Shaping a minibinder for a DUF2780 domain-containing protein

The site considered here, on a DUF2780 domain-containing protein from Steroidobacteraceae, is largely helical and mixes small aliphatic side chains with charged and polar ones. A binder has to cover the nonpolar surface without taking water away from polar groups and leaving them unpaired. All structures and outcomes below are computational predictions, untested by experiment.

Target sequence: MSRVPSKHIRGVQLVMLLALLACSITQEDALAATPGQNAVAYLQNQFGLTDVQARGAIGALLVYAREQLPQPQFNQLAARIPNADTIMQAVKLQGVVTRPLDDLSDYEESLASLGIGQPLAAQIAPAVVQFLGEAGFDEEQAILAGILR

The starting minibinder, 94 residues long: SELEARIQEKADAAREYVMDTYEETGDPEQAVGDLAHILWFIGASELGLDISFDEFVELLGNVDDPSLDLRERLARLQRRAIEAMLEEAERRAQ

Structure prediction before any mutation:
Amino acid sequence: MSRVPSKHIRGVQLVMLLALLACSITQEDALAATPGQNAVAYLQNQFGLTDVQARGAIGALLVYAREQLPQPQFNQLAARIPNADTIMQAVKLQGVVTRPLDDLSDYEESLASLGIGQPLAAQIAPAVVQFLGEAGFDEEQAILAGILR
Amino acid sequence: SELEARIQEKADAAREYVMDTYEETGDPEQAVGDLAHILWFIGASELGLDISFDEFVELLGNVDDPSLDLRERLARLQRRAIEAMLEEAERRAQ
Repeated sequence: MSRVPSKHIRGVQLVMLLALLACSITQEDALAATPGQNAVAYLQNQFGLTDVQARGAIGALLVYAREQLPQPQFNQLAARIPNADTIMQAVKLQGVVTRPLDDLSDYEESLASLGIGQPLAAQIAPAVVQFLGEAGFDEEQAILAGILR
Repeated sequence: SELEARIQEKADAAREYVMDTYEETGDPEQAVGDLAHILWFIGASELGLDISFDEFVELLGNVDDPSLDLRERLARLQRRAIEAMLEEAERRAQ
């Protein structure tokens, strides 16, 4: 309670806070806010990953997907992941992702720096595919499944 | 110090990234939020801080002043964030 820095964000962001109250969640946040329709939460529940591990694994997967997909398909897939561009940049800056990721094995090896080793590393991308199908994102599921081997 | 220097180097790169995207978006509030998210991830990766983003924002306190130039706002955010995450890592080691 005493460590909540709410004053600097809520006080300074009064207009943005009022907008959140009026339209409680942005479009991307609305897609991510539903339990079971959030890839981060899905991976945490399925594998016991921490928030950082799950976000990092998804970020690395998106870096891989960006390298494999035409831009419109990548944009469609990334739209289902909150803060996709920021998470992708974070994993690049931290050295989780070494460029380029030439194949799925390179992606799986990149997860070791997050503390995600084999055989768990091999289960992450298929689990994101499964999440997309369960969430009703059939086109995005097909896009991601198509770049996995 | 070696760890702190590595954190500082990555944070500097994060500020450059955020400024580049700001030139395309024109949204200073998004820039501040983006940097906060990247700094939070750096703290988790370099210091093992397993805290939520909301808890990280709480550690920052009242650091942002929208009346300031964006570059000044990002520099203040970075300085406070590195200080706060090092303090929190030390507190958790006890």

Each mutant is made from the best design so far and compared with it. Substitutions always refer to the binder and are carried forward only where stated.

Edited by E24R+E58A, the binder is predicted to bind about as strongly as the starting design. The substitutions remove negative charge from its first and third helices, but neither design settles into a reliable position on the target, so there are no contacts to compare.

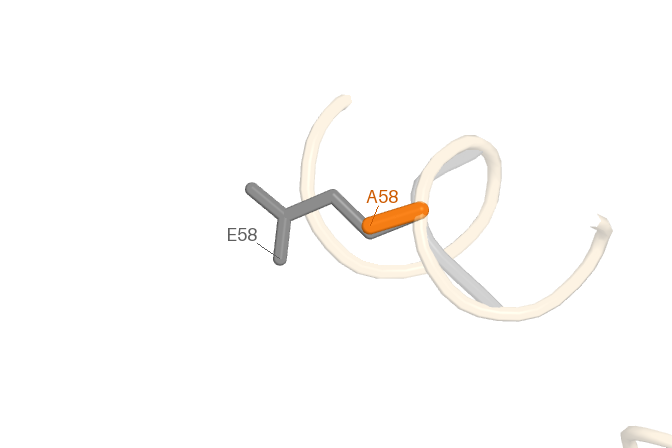
E58A, with the old binder laid onto the new pose, the old side chain gray and the new one orange; target residues, blue in close-ups, are too distant to appear here. In every panel, a dashed line is a polar contact in that particular model; a bond that most other predictions lack is treated as absent in the text.

With K10L+A44I, the binder likely ranks below the starting design. Both substitutions add hydrophobic surface, in the first and second helices respectively, yet the binder's placement stays uncertain and no contact explains the decline.

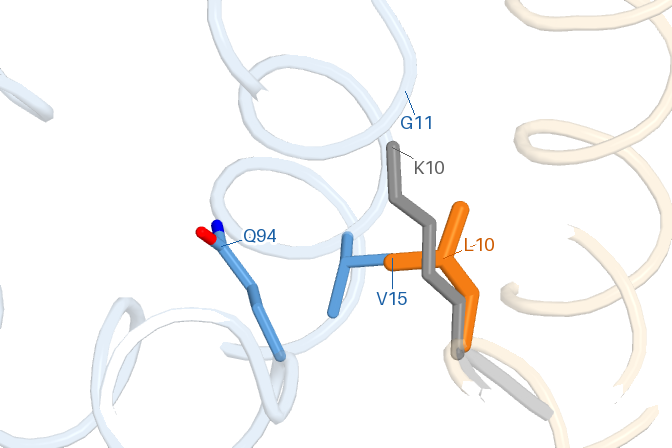
K10L near target Gly11, Val15 and Gln94, with the old binder laid onto the new pose.

For the binder carrying H37F+G43S, predicted association is favored over the starting design. A defined complex now emerges, in which Phe37 on the binder's second helix rests against target Arg55, Thr86 and Ile87. A phenyl ring plausibly suits the nonpolar parts of these side chains better than the more polar imidazole. Binder Ser43 has no consistent partner on the target, though an indirect contribution cannot be excluded. Both substitutions are carried forward.

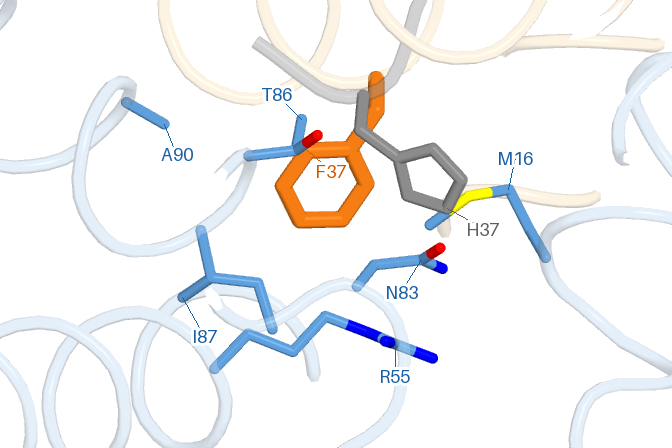
H37F among target residues including Arg55, Thr86, Ile87 and Ala90.

With D34G+I38K, computed binding comes out far weaker than for the best design so far. Binder Asp34 ordinarily hydrogen bonds to target Thr86, which binder Ile38 also touches, whereas the mutant has no dependable placement. Glycine removes the hydrogen bond acceptor and may loosen the helix, while lysine brings charge to a nonpolar contact. Either could be responsible.

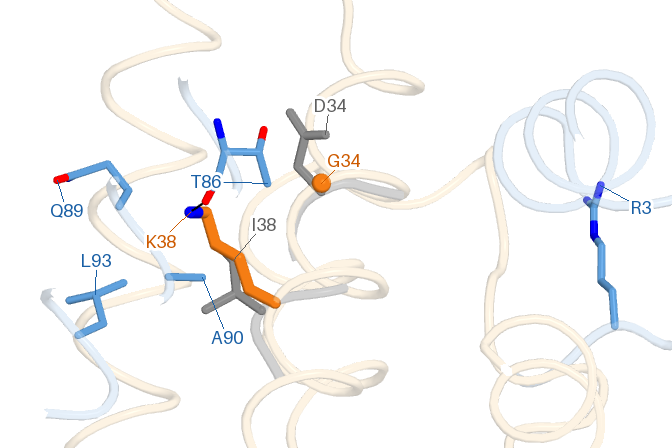
D34G+I38K with target residues including Thr86, Gln89, Ala90 and Leu93.

If the binder is edited by I38M+F41K, it is expected to bind far less strongly. Before substitution, binder Ile38 meets target Thr86, and binder Phe41 nestles among target Val52, Gly56, Ala90, Val91, Gln94 and Val96. Afterward, no clear complex remains. Lysine would be costly to bury in that mostly nonpolar patch, although the methionine may share the blame.

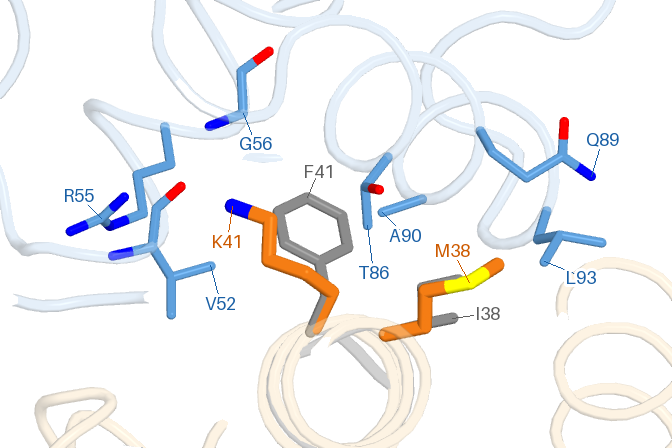
I38M+F41K laid onto the earlier pose, near target Val52, Gly56, Thr86 and Ala90.

With I38F+F41V, the binder likely ranks far below the best design so far. Both positions stay hydrophobic, yet the binding mode becomes uncertain. Valine may be too short to reach target Val52 and Val91, and phenylalanine may be too bulky beside target Thr86. Where the ring sits on the helix appears to matter.

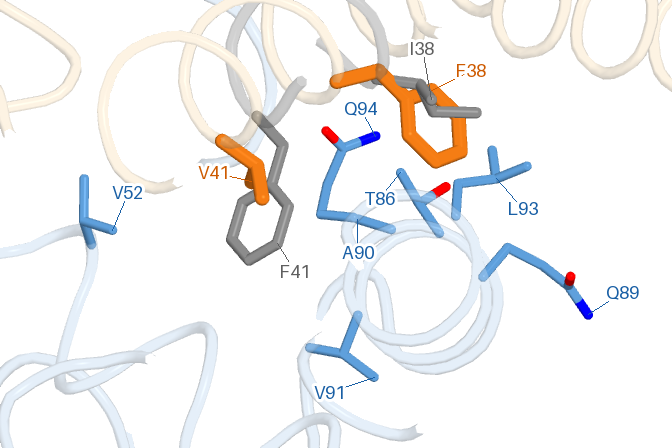
I38F+F41V with target residues including Val52, Thr86, Ala90 and Val91.

For the binder carrying K10R+P66E, modelled association is disfavored. Binder Lys10 only grazes target Leu93 and Gln94, whereas Arg10 lies against Gln94 and hydrogen bonds to its backbone. In a binder loop, replacing Pro66 loses faint contact with target Lys7 and His8, and the binder moves. A more flexible loop might offset the new bond, but the contacts do not settle this.

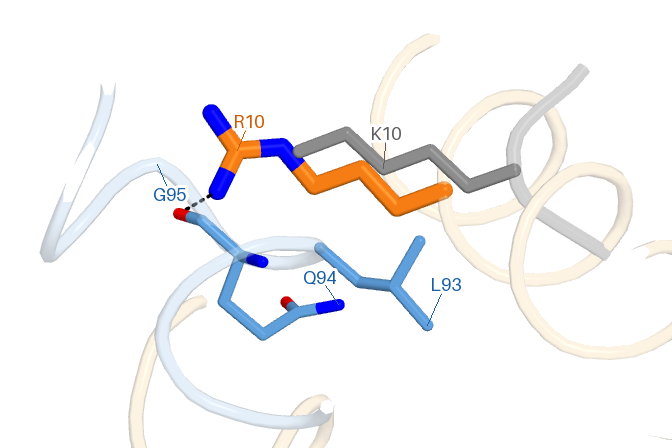
K10R beside target Leu93, Gln94 and Gly95.

With W40L+I42L, predicted binding comes out far weaker. In the best design so far, binder Trp40 covers target Asp51, Val52 and Arg55, and binder Ile42 touches target Gln94. The mutant cannot be placed reliably. Loss of the broad indole face is a plausible cause, though the altered branching at binder position 42 may also count.

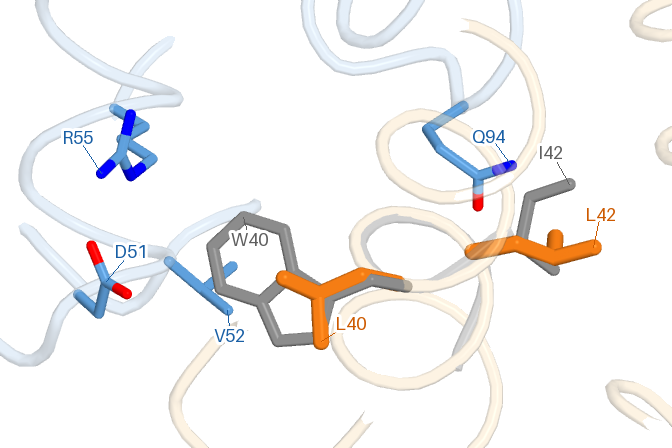
W40L+I42L laid onto the earlier pose, with target Asp51, Val52, Arg55 and Gln94.

Edited by K10N+L60M, the binder is predicted to bind less strongly. Binder Asn10 replaces the glancing lysine contacts with a hydrogen bond to target Gln94, and binder Ser45 also bonds to that glutamine as the complex rearranges. Binder position 60 makes no lasting contact in either form. The contacts do not explain the decline, and added hydrogen bonds evidently guarantee no gain.

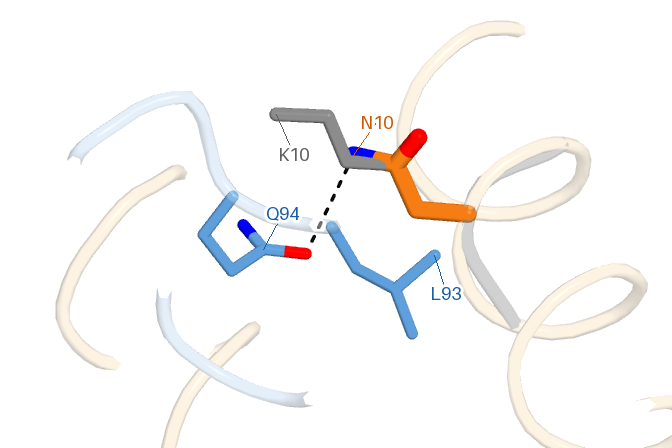
K10N beside target Leu93 and Gln94, with the old binder laid onto the new pose.

With Y17L+S45E, the binder likely ranks below the best design so far. Binder Tyr17 normally leans on target Gln89 and binder Ser45 on target Gln94, but the mutant's placement is unclear. Leucine may not reproduce the ring's flat contact, or glutamate may fit poorly where a small neutral residue sits.

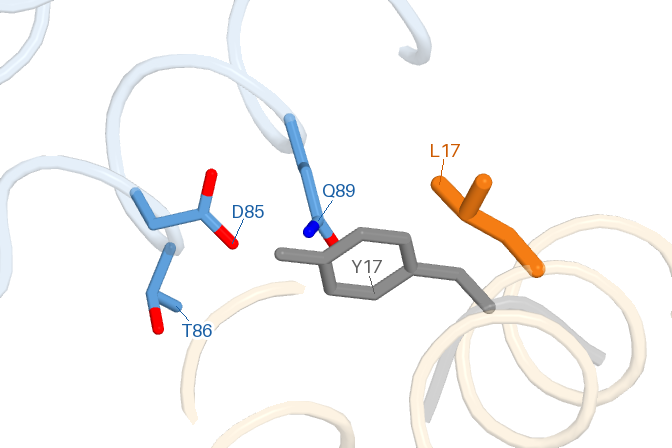
Y17L near target Asp85, Thr86 and Gln89.

For the binder carrying D27L+D64R, predicted association is heavily disfavored. Neither of these binder loop aspartates holds a persistent target contact, yet the defined complex is lost. The contacts offer no explanation; altered loop structure or overall charge are possibilities.

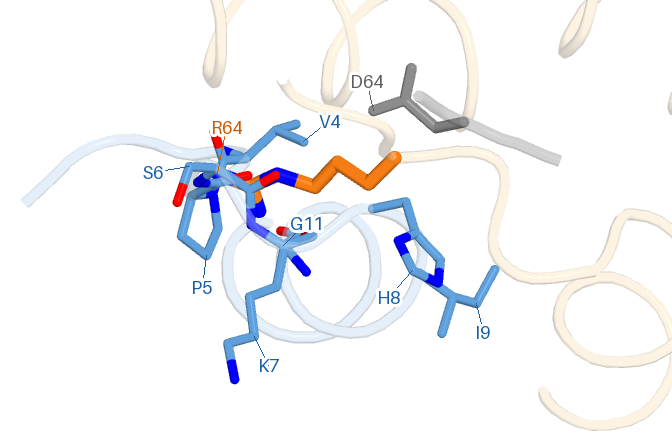
D64R laid onto the earlier pose, near target Val4 through Ile9 and Gly11.

With E24R+D69P, computed binding comes out far stronger than for the best design so far. Neither position engages the target steadily, before or after. The binder repositions, bringing its Glu46 against target Gln94 and taking its Ala44 away from target Val52. The effect seems indirect, perhaps through proline stiffening a loop or through reduced negative charge. E24R also appears in the earlier neutral mutant, but with a different partner and background, so neither substitution earns sole credit. Both are carried forward.

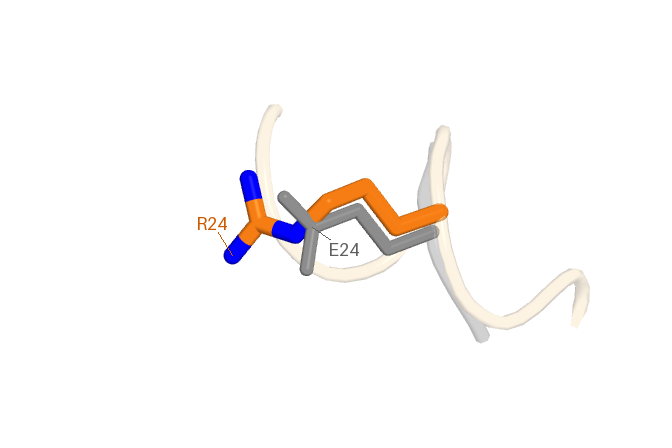
E24R, with the old binder laid onto the new pose and no target residue close enough to draw.

If this binder is edited by W40F+D50K, it is expected to bind about as strongly. Binder Phe40 keeps tryptophan's contacts with target Asp51 and Val52 but loses Arg55, while binder position 50 touches target Thr50 with either charge. Set beside the Leu40 mutant, this suggests that a smaller aromatic ring can suffice, though the paired substitutions could offset each other. Neither is kept.

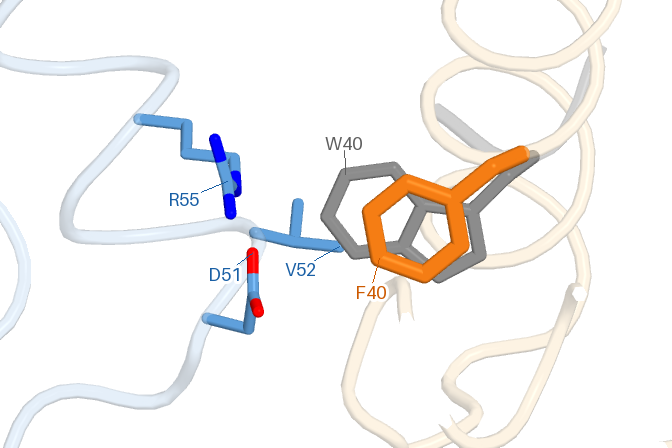
W40F beside target Asp51, Val52 and Arg55.

With F37E+F41W, the binder likely ranks far below the best design so far. Both phenylalanines at the heart of the interface are replaced, and no trustworthy arrangement remains. Glutamate could in principle pair with target Arg55, but would cover target Ile87 poorly. Tryptophan may overfill the space around target Gly56 and Ala90.

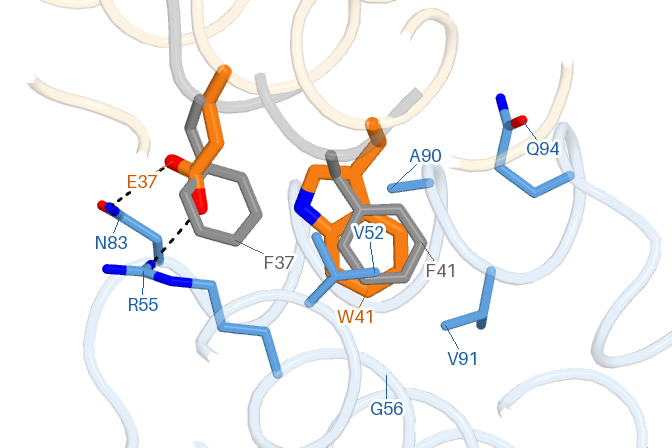
F37E+F41W with target residues including Val52, Arg55, Gly56 and Ala90.

For the binder carrying F37W+S52I, modelled association is disfavored. Binder Trp37 retains target Arg55 and Ile87 but trades Thr86 for Ala90. Binder Ile52 touches target Asp51 as serine does, but the binder shifts and the backbone of its Phe53 loses a hydrogen bond to that aspartate. Extra bulk at either position may push the surfaces out of register.

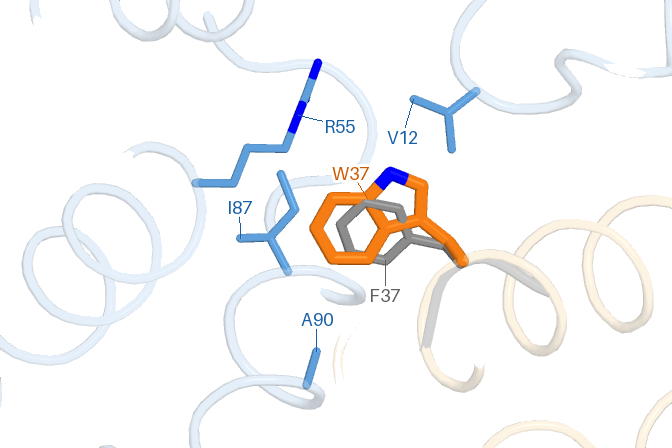
F37W near target Val12, Arg55, Ile87 and Ala90, with the old binder laid onto the new pose.

With D34T+F41V, predicted binding comes out far weaker. The binder gives up both the carboxylate that bonds to target Thr86 and the ring that spans the patch around target Val52 and Val91, and its position becomes ill defined. Threonine and valine may lack the necessary reach, and both are beta-branched residues that helices accommodate less readily.

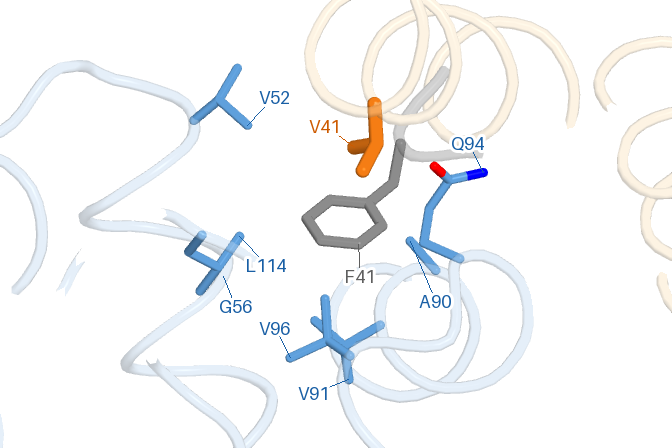
F41V with target residues including Val52, Gly56, Ala90, Val91 and Val96.

Edited by Y17S+Q30Y, the binder is predicted to bind far less strongly. Binder Tyr17 ordinarily contacts target Gln89, while binder Gln30 has no regular partner, and the mutant finds no convincing placement. Both mutants that replace Tyr17 fare worse, which suggests its ring is useful, although neither isolates it.

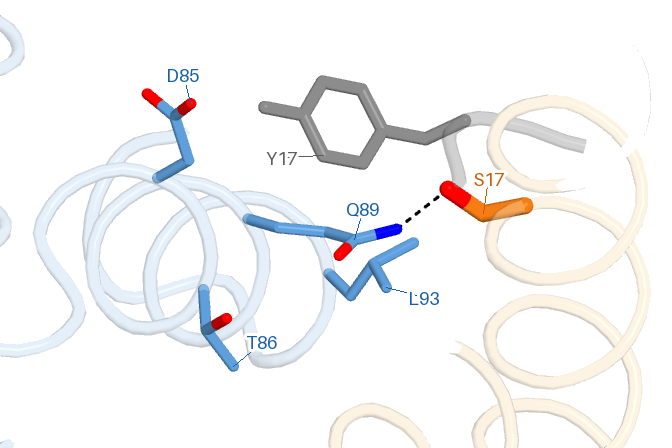
Y17S near target Asp85, Thr86, Gln89 and Leu93.

With Q30R+D34E, the binder likely ranks far below the best design so far. Binder Glu34 still touches target Thr86 but loses aspartate's hydrogen bond, and binder position 30 remains unengaged. As the complex shifts, binder Lys10 and Glu46 lose their hydrogen bonds to target Gln94 and binder Ile38 leaves target Ala90, while binder Ala44 regains target Val52. Glutamate's extra methylene may upset the geometry, though the arginine could contribute.

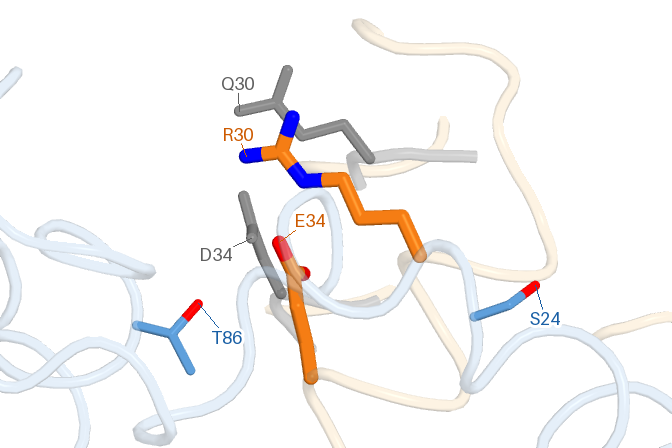
Q30R+D34E with target Ser24 and Thr86.

The best design overall carries E24R+H37F+G43S+D69P. It is predicted to bind far better than the starting design, through a confidently modelled interface.

Final sequence: SELEARIQEKADAAREYVMDTYERTGDPEQAVGDLAFILWFISASELGLDISFDEFVELLGNVDDPSLPLRERLARLQRRAIEAMLEEAERRAQ

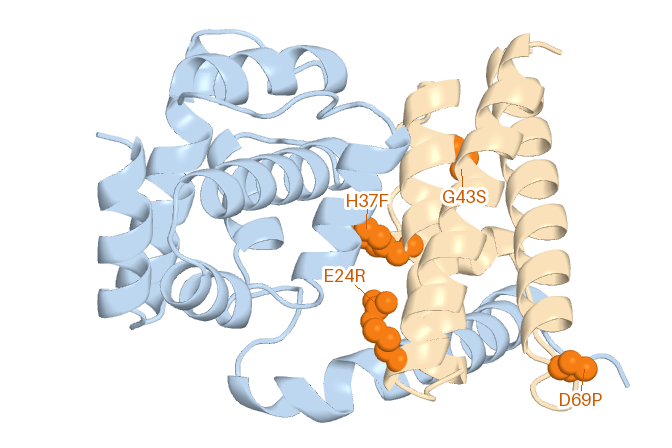
The whole final complex, with the target pale blue, the binder pale orange and side chains that differ from the start as orange spheres.

The predictions favor a binder that presents aromatic side chains of the appropriate size along its second helix. Binder Phe41 occupies the patch formed by target Val52, Gly56, Ala90, Val91, Gln94 and Val96, and binder Phe37 covers target Arg55, Thr86 and Ile87. Alongside them, binder Ile38 offers an aliphatic surface to target Thr86 and Ala90, and tryptophan, or apparently phenylalanine, at binder position 40 covers target Asp51 and Val52.

Around this core, the favored design has closely fitted polar contacts: the short carboxylate of binder Asp34 bonds to target Thr86, binder Lys10 to the backbone of target Gln94, binder Glu46 to the same glutamine, and the backbone of binder Phe53 to target Asp51. Binder Tyr17, Ser45, Asp50 and Ser52 complete the rim against target Gln89, Gln94, Thr50 and Asp51, respectively. Binder Arg24 and Pro69 are worth keeping together despite their lack of direct contact.

Because every mutant pairs substitutions, preferences at single positions remain inferences. With that limit, the predictions argue against charge at binder positions 37, 38 and 41, against resizing Phe41 or enlarging Phe37, against removing the rings at binder positions 17 and 40, and against replacing binder Asp34, even with glutamate. They also discourage treating binder loop residues such as Asp27 and Asp64 as free to change merely because they have no steady partner on the target.